# Mutations in a nanobody designed against a VOC family protein

The target was a VOC family protein from Hyphomicrobiales.

Target sequence: MLDHIGIHTHQLPLMKDFYETALAPLGYEKIFEHEDGAGFGQDGEISLWLVSTGHNGRGVNIALQSEDRLGVVRFYNAAMESGAKSNGGPSLRPQFHPDFFAAFVIDPDGNNLSAICRSPEWVEG

Starting nanobody, numbered sequentially along the chain: QVQLQESGGGLVQAGGSLRLSCATSTHLSRISFVAWFRQAPGKEREFVAVLNLVGGGTDYANSVKNRFTISRDNAKNTVYLQMNSLKPEDTAVYYCAAELSRYYYRRGKYKLNWGQGTQVTVSS

Structure prediction before any mutation:
Amino acid sequence: MLDHIGIHTHQLPLMKDFYETALAPLGYEKIFEHEDGAGFGQDGEISLWLVSTGHNGRGVNIALQSEDRLGVVRFYNAAMESGAKSNGGPSLRPQFHPDFFAAFVIDPDGNNLSAICRSPEWVEG
Amino acid sequence: QVQLQESGGGLVQAGGSLRLSCATSTHLSRISFVAWFRQAPGKEREFVAVLNLVGGGTDYANSVKNRFTISRDNAKNTVYLQMNSLKPEDTAVYYCAAELSRYYYRRGKYKLNWGQGTQVTVSS
């Protein structure tokens, strides 16, 4: 069982702002803040760390769950407004699953980050 | 917060067309997306279409795909729903919904802003 993910970065201030903005639509908050790192998670539990020390990972690919399809759209738009590069806008990808709705971005360090919804739910109105 | 006003509803015969308009109180460049929902009597509100104003992507409910087209006019701060080949089953109150992109950065709760709706009635 995965406990958390750590991302090493040489541009921590930019990455802190990016992840705070991009992950908020998915229910993540910045739980811990320090000049050498930040911790993000839900319900007071950190599951993703940004750290300024160590060797950057290359080819990291992180997919986060969204409760509904609108959360995927919100994630993508927040990430793009924060300087992400698109790696695929919000859409159905039925080759993976009939209800697989996802968006893919590239973060400021070149890591792949995505949000996925596996249900047909758009929003409870 | 953004104010939305729908227009263009009315009575039309099956097979006909209507274009709904969603006028926004601000420039579309400040809006994250615009979506259309509809609600028929005795039914729950259902998704119809969405235009993502970041990148221009669109998605449609299966029931309206290839008959409805969502589009925009930036000069008029308006998003349209072109409805072709209308069926009696399309009869509903149509609502547009949207939210501001910059509202998110101010850490408010995510909440759709809704218009008041426009009635579409399709008769056989």

All structures and binding outcomes described here were computed, and none was measured.

1. E99K and S101Y, both in CDR3, were predicted to make the starting design bind far more weakly. The binder's Glu99 had formed a salt bridge with target Arg74, while Ser101 only grazed target Glu81. The variant could not be placed reliably on the target. Lysine would bring a positive charge toward the arginine, a plausible source of repulsion, although the bulky tyrosine may also have contributed.

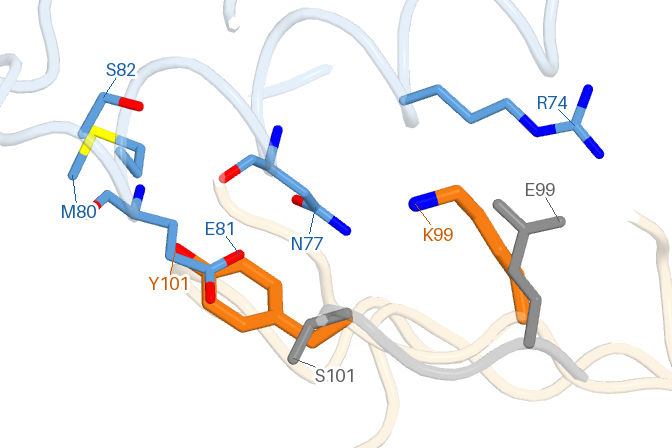
E99K and S101Y overlaid on the earlier design's pose near target Arg74, Asn77 and Glu81, with old side chains gray, new ones orange and target residues blue. Throughout, dashed lines are the polar contacts of just the one model drawn; some don't hold up in repeat predictions, and the text doesn't count them.

2. With S101Y and Y104L in CDR3, predicted binding was weaker. The binder's Ser101 and Tyr104 had made only marginal contact, with target Glu81 and Thr21 respectively, and again no dependable pose emerged. Those faint contacts did not explain the loss. Tyr101 was common to both variants so far, but it was never tested alone.

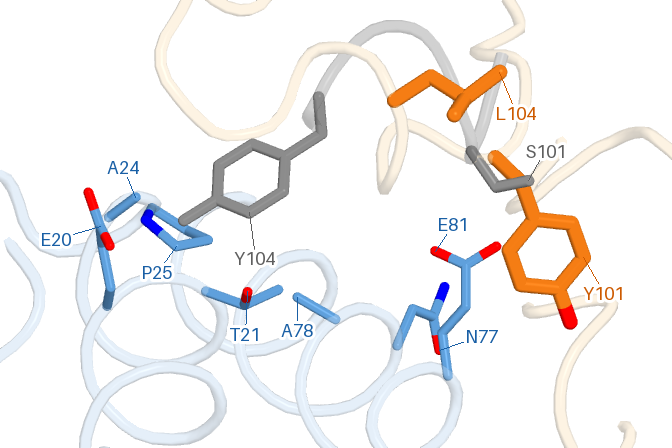
S101Y and Y104L with target Thr21, Asn77, Ala78 and Glu81.

3. D59L in CDR2 and E99P in CDR3 had a strongly negative predicted effect. The binder's Asp59 had lain at the edge of target Pro90, Ser91, Phe101 and Trp122, and the variant's own position was too uncertain to interpret. Proline cannot supply the salt bridge to target Arg74 and also restricts the backbone, making E99P the likelier cause. The starting design remained the current lead.

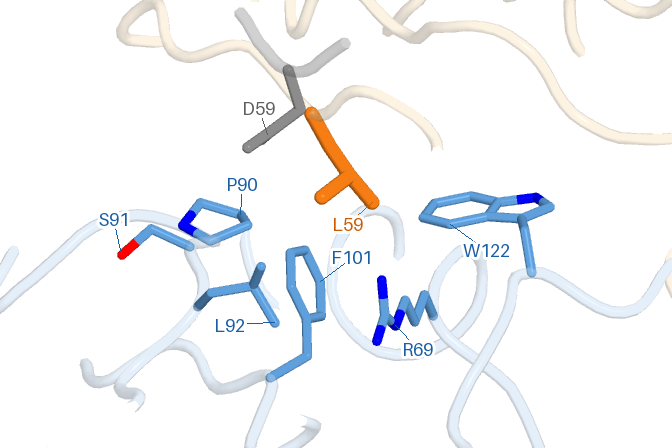
D59L with target Pro90, Ser91, Phe101 and Trp122.

4. The variant carrying S101K and Y105L in CDR3 was predicted to bind more tightly. Lys101 packed against target Glu81, which serine had scarcely reached, whereas Leu105 gave up the tyrosine's slight contact with that residue. The binder's Arg102 gained packing on target Thr21 and a backbone hydrogen bond to Glu81, while its Leu112 lost contact with target Leu70. A long, positive side chain plausibly suited the acidic Glu81, though no salt bridge was seen and neither mutation was isolated. This variant became the current lead.

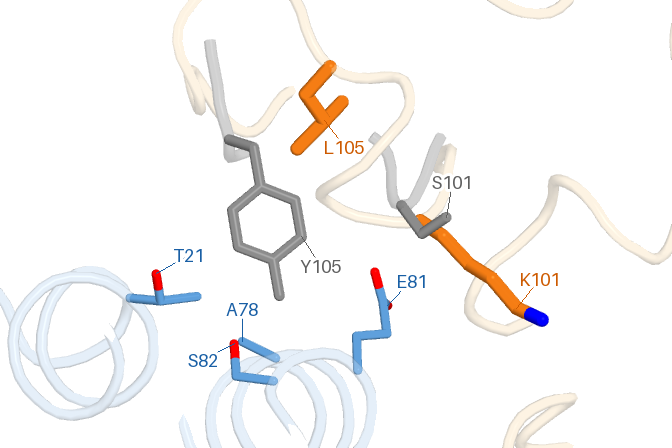
S101K and Y105L with target Thr21, Ala78, Glu81 and Ser82.

5. R30S in CDR1, with K101L and R102S in CDR3, left predicted binding about the same. Binder position 30 had no persistent contact in either form. Leu101 packed on target Glu81 as lysine had, suggesting that reach mattered more than charge. Ser102 lost the arginine's contacts, but the pose shifted, bringing the binder's Asp59 against target Phe101 and Trp122 and its Tyr104 against target Arg74. Gains and losses may have cancelled, and the current lead was retained.

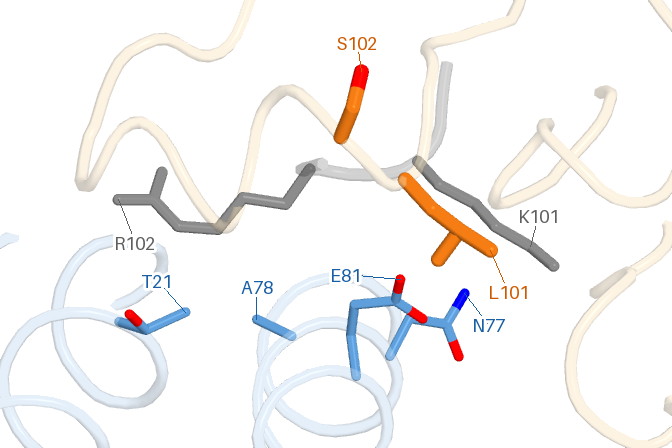
K101L and R102S with target Thr21, Asn77, Ala78 and Glu81.

6. D59H in CDR2, with R102S and Y103L in CDR3, was expected to enhance affinity. Where aspartate had only skimmed the surface, His59 hydrogen-bonded to the backbone of target Pro90 and packed on Ser91, Phe101 and Trp122. A ring that can both hydrogen-bond and lie against aromatic groups probably suited this patch, although the three mutations were not separated. Binder positions 102 and 103 lost their backbone hydrogen bonds to target Glu81. Elsewhere, the binder's Val54 gained packing on target Tyr76 and its Tyr104 on target Arg74, while framework Phe37 moved from target Trp122 to Val123. All three mutations were carried forward in the new current lead.

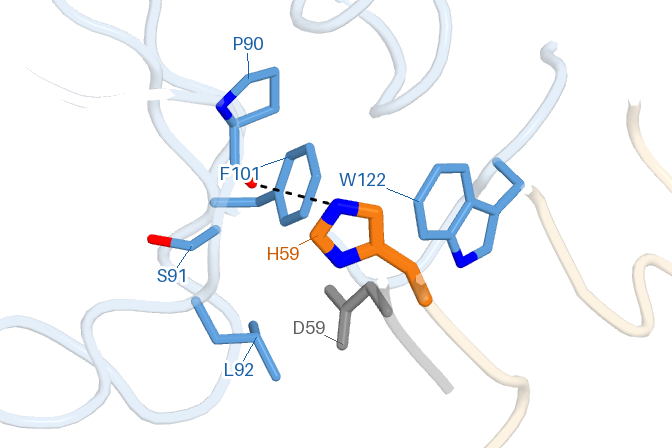
D59H with target Pro90, Ser91, Phe101 and Trp122.

7. F33L, V50I and R106S, one in each CDR, had a roughly neutral predicted effect. The binder's Phe33 had packed on target Leu70, which the smaller leucine only brushed. Ile50 kept the valine's packing on target Trp122, and binder position 106 made no lasting contact as arginine or serine. The binder's Asn52 gained packing on target Val73, while Ser32 lost a hydrogen bond to target Asn77. The current lead did not change.

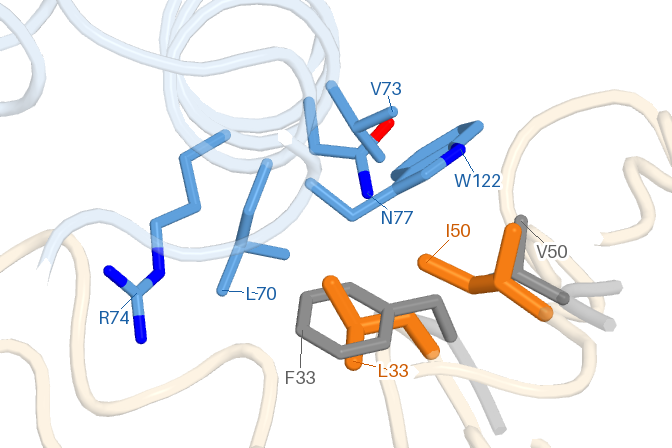
F33L and V50I with target Leu70, Val73, Asn77 and Trp122.

8. V54N in CDR2, with Y104I and R107I in CDR3, was expected to reduce affinity sharply. Asn54 formed hydrogen bonds to target Asn77 and Glu81 but lost the valine's packing on Tyr76 and Met80. Ile104 abandoned the tyrosine's contacts with target Arg74, Asn77 and Ala78. Ile107 packed on target Glu20 and Ala24 but could not replace the arginine's salt bridges to Asp17 and Glu20. The new hydrogen bonds apparently failed to repay the lost packing and charge pairing, and the variant was set aside.

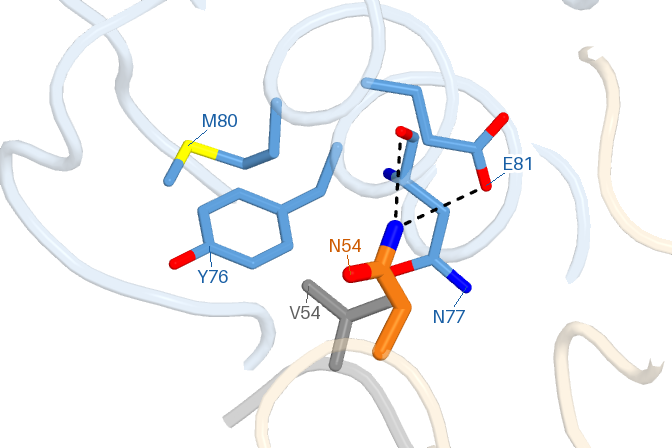
V54N with target Tyr76, Asn77, Met80 and Glu81.

9. S32I in CDR1 and V50I in CDR2 gave much weaker predicted binding. The binder's Ser32 had hydrogen-bonded to target Asn77 through both backbone and side chain, whereas isoleucine merely packed against it. The binder's Glu99 also lost its packing on target Arg74. Since Ile50 still contacted target Trp122 and had been tolerated in variant 7, the likelier cause was the branched, nonpolar residue placed against the Asn77 amide. Neither mutation was kept.

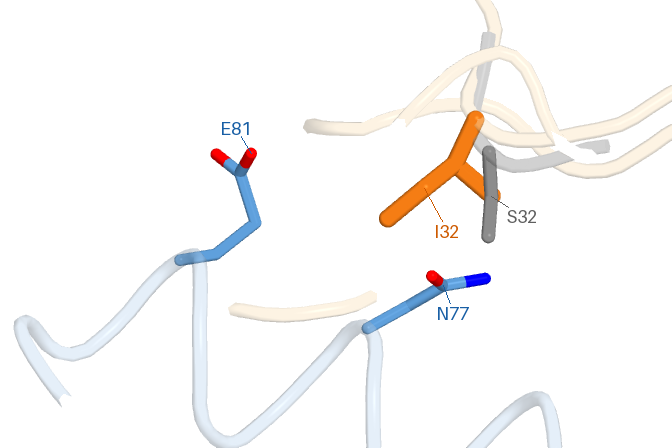
S32I with target Asn77 and Glu81.

10. The combination of F33Y, V54L and R107Y, spanning the three CDRs, was expected to hurt binding. Tyr33 kept the contact with target Leu70 and added Val73, and Leu54 covered the same target residues as valine. Tyr107, however, left the acidic Asp17 and Glu20 of the target altogether. The binder's Glu99 and Tyr104 also stopped packing on target Arg74. As in variant 8, removal of the Arg107 salt bridges was a reasonable suspect, and the current lead stood.

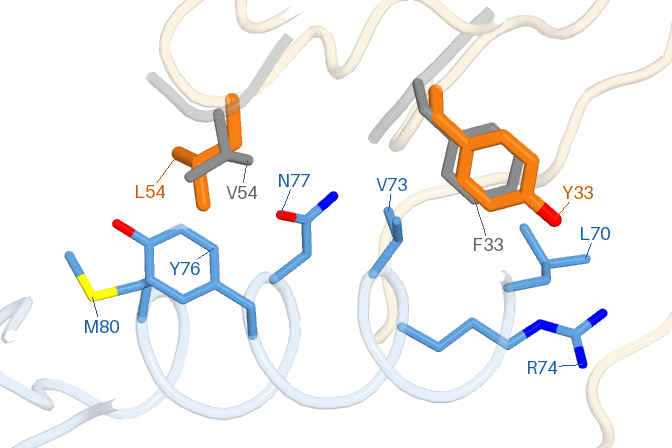
V54L and F33Y with target Leu70, Val73, Tyr76, Asn77 and Met80.

11. The variant with S32N, N52T and K101R, again one in each CDR, was predicted to bind far more weakly. Asn32 preserved the hydrogen bonding to target Asn77, and Arg101 added a salt bridge to target Glu81. Thr52, though, exchanged the asparagine's hydrogen bond to Asn77 for packing on target Val73. The pose shifted, drawing the binder's Val54 off target Tyr76 and Met80 and its Tyr104 off target Arg74. An added salt bridge seemingly could not offset a poorer fit along this helix, and the variant was dropped.

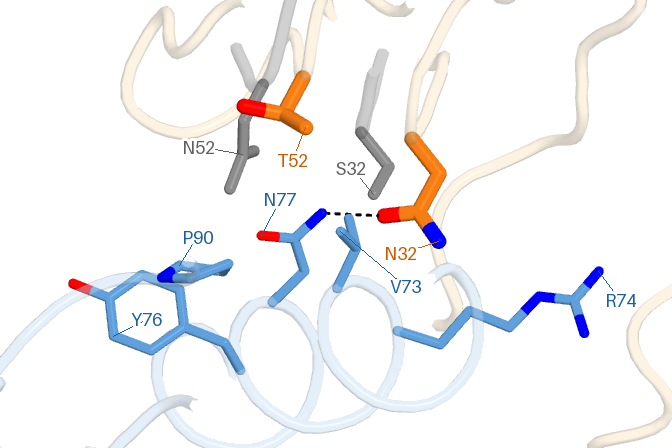
S32N and N52T with target Val73, Arg74, Tyr76 and Asn77.

12. For V54I and H59D in CDR2, with L105Y in CDR3, the predicted effect was negative. Ile54 reached target Glu81 but lost Tyr76. Of the histidine's contacts, Asp59 retained only target Trp122. The binder's Leu105 had by now come to pack on target Glu81, whereas tyrosine there only grazed Ala24, and neighboring Tyr104 lost its packing on the target helix. Any of these losses could have contributed, and the current lead was kept.

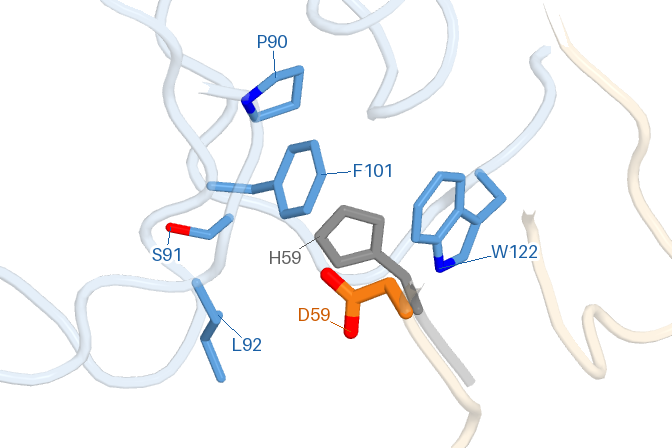
H59D with target Pro90, Ser91, Phe101 and Trp122.

13. E99M and Y110V in CDR3 were expected to reduce affinity greatly. The binder's Glu99 had paired with target Arg74, and Tyr110 had packed on the same arginine as well as Ala24 and Pro25. No reliable pose was obtained. Methionine lacks the charge and valine the broad ring, so Arg74 probably lost both kinds of support. The variant was not carried forward.

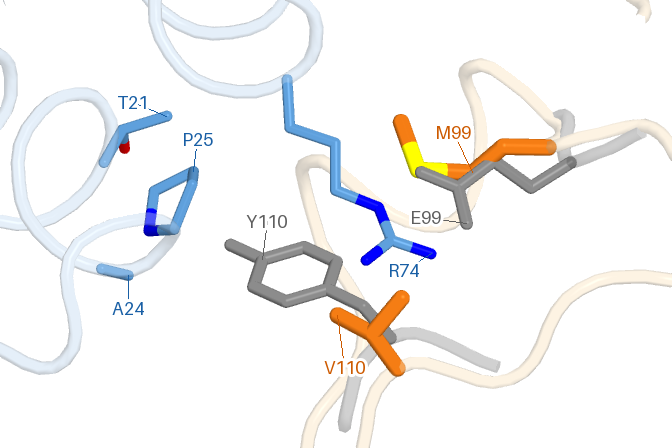
Y110V and E99M overlaid on the earlier design's pose near target Ala24, Pro25 and Arg74.

14. With V50I in CDR2 and R106S and Y110F in CDR3, predicted binding was stronger. Ile50 still packed on target Trp122, Ser106 made no steady contact, and Phe110 met target Ala24, Pro25 and Arg74 just as tyrosine had. The contacts therefore did not explain the gain. Shedding a hydroxyl beside nonpolar Ala24 and Pro25 may have helped, but variant 7, which shared the other two mutations, also carried F33L and so did not isolate Y110F. This variant became the current lead.

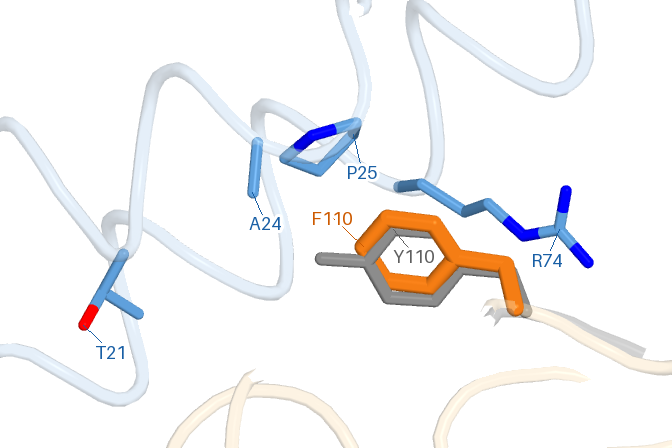
Y110F with target Thr21, Ala24, Pro25 and Arg74.

15. H59D in CDR2, with K101P and F110Y in CDR3, made predicted binding much weaker. Asp59 packed on and hydrogen-bonded to target Trp122 but lost Pro90, Ser91 and Phe101. Pro101 scarcely reached target Glu81, and Tyr110 lost target Ala24. The binder's Tyr104 also left target Arg74 and Asn77, perhaps because proline reshaped the loop. Both returns to Asp59 had now accompanied weaker predicted binding, although neither was made alone.

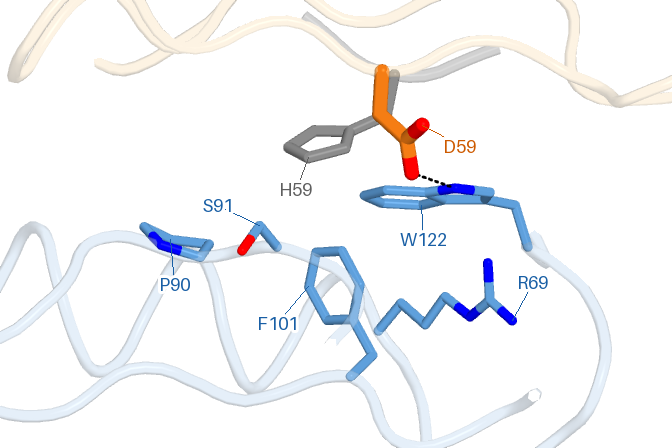
H59D with target Pro90, Ser91, Phe101 and Trp122.

Variant 14 was the best design overall. It had a confidently modelled interface and was predicted to bind far more tightly than the starting nanobody, from which it differed by V50I, D59H, S101K, R102S, Y103L, Y105L, R106S and Y110F.

Final sequence: QVQLQESGGGLVQAGGSLRLSCATSTHLSRISFVAWFRQAPGKEREFVAILNLVGGGTHYANSVKNRFTISRDNAKNTVYLQMNSLKPEDTAVYYCAAELKSLYLSRGKFKLNWGQGTQVTVSS

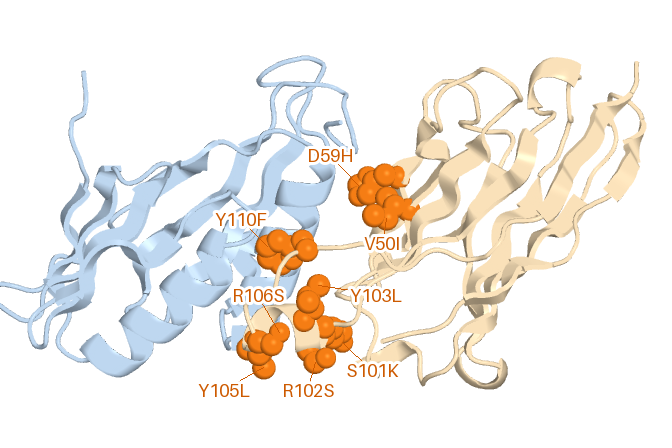
The whole final complex, with the target pale blue, the binder pale orange and the side chains that differ from the start as orange spheres.

Because the mutations came in groups, the preferences at single positions remained inferences. Along the target helix bearing Arg74, the predictions favored an acidic binder residue at 99 to pair with that arginine, and aromatic rings at 104 and 110 to pack against it. They favored the small polar Ser32 and Asn52 for hydrogen bonding to target Asn77, the nonpolar Val54 against target Tyr76 and Met80, and lysine or leucine at 101 to reach target Glu81.

On either side of that helix, they favored the binder's Arg107 opposite target Asp17 and Glu20, and His59 against target Pro90, Ser91, Phe101 and Trp122. Hydrophobic binder residues at 33, 37, 47, 50 and 112 covered target Leu70, Trp122 and Val123, while serine was tolerated at binder positions 30, 102 and 106. The predictions argued against replacing the binder's Glu99 or Arg107, against isoleucine at 32, aspartate at 59 and tyrosine or proline at 101, and against gaining a new polar contact at the cost of established packing.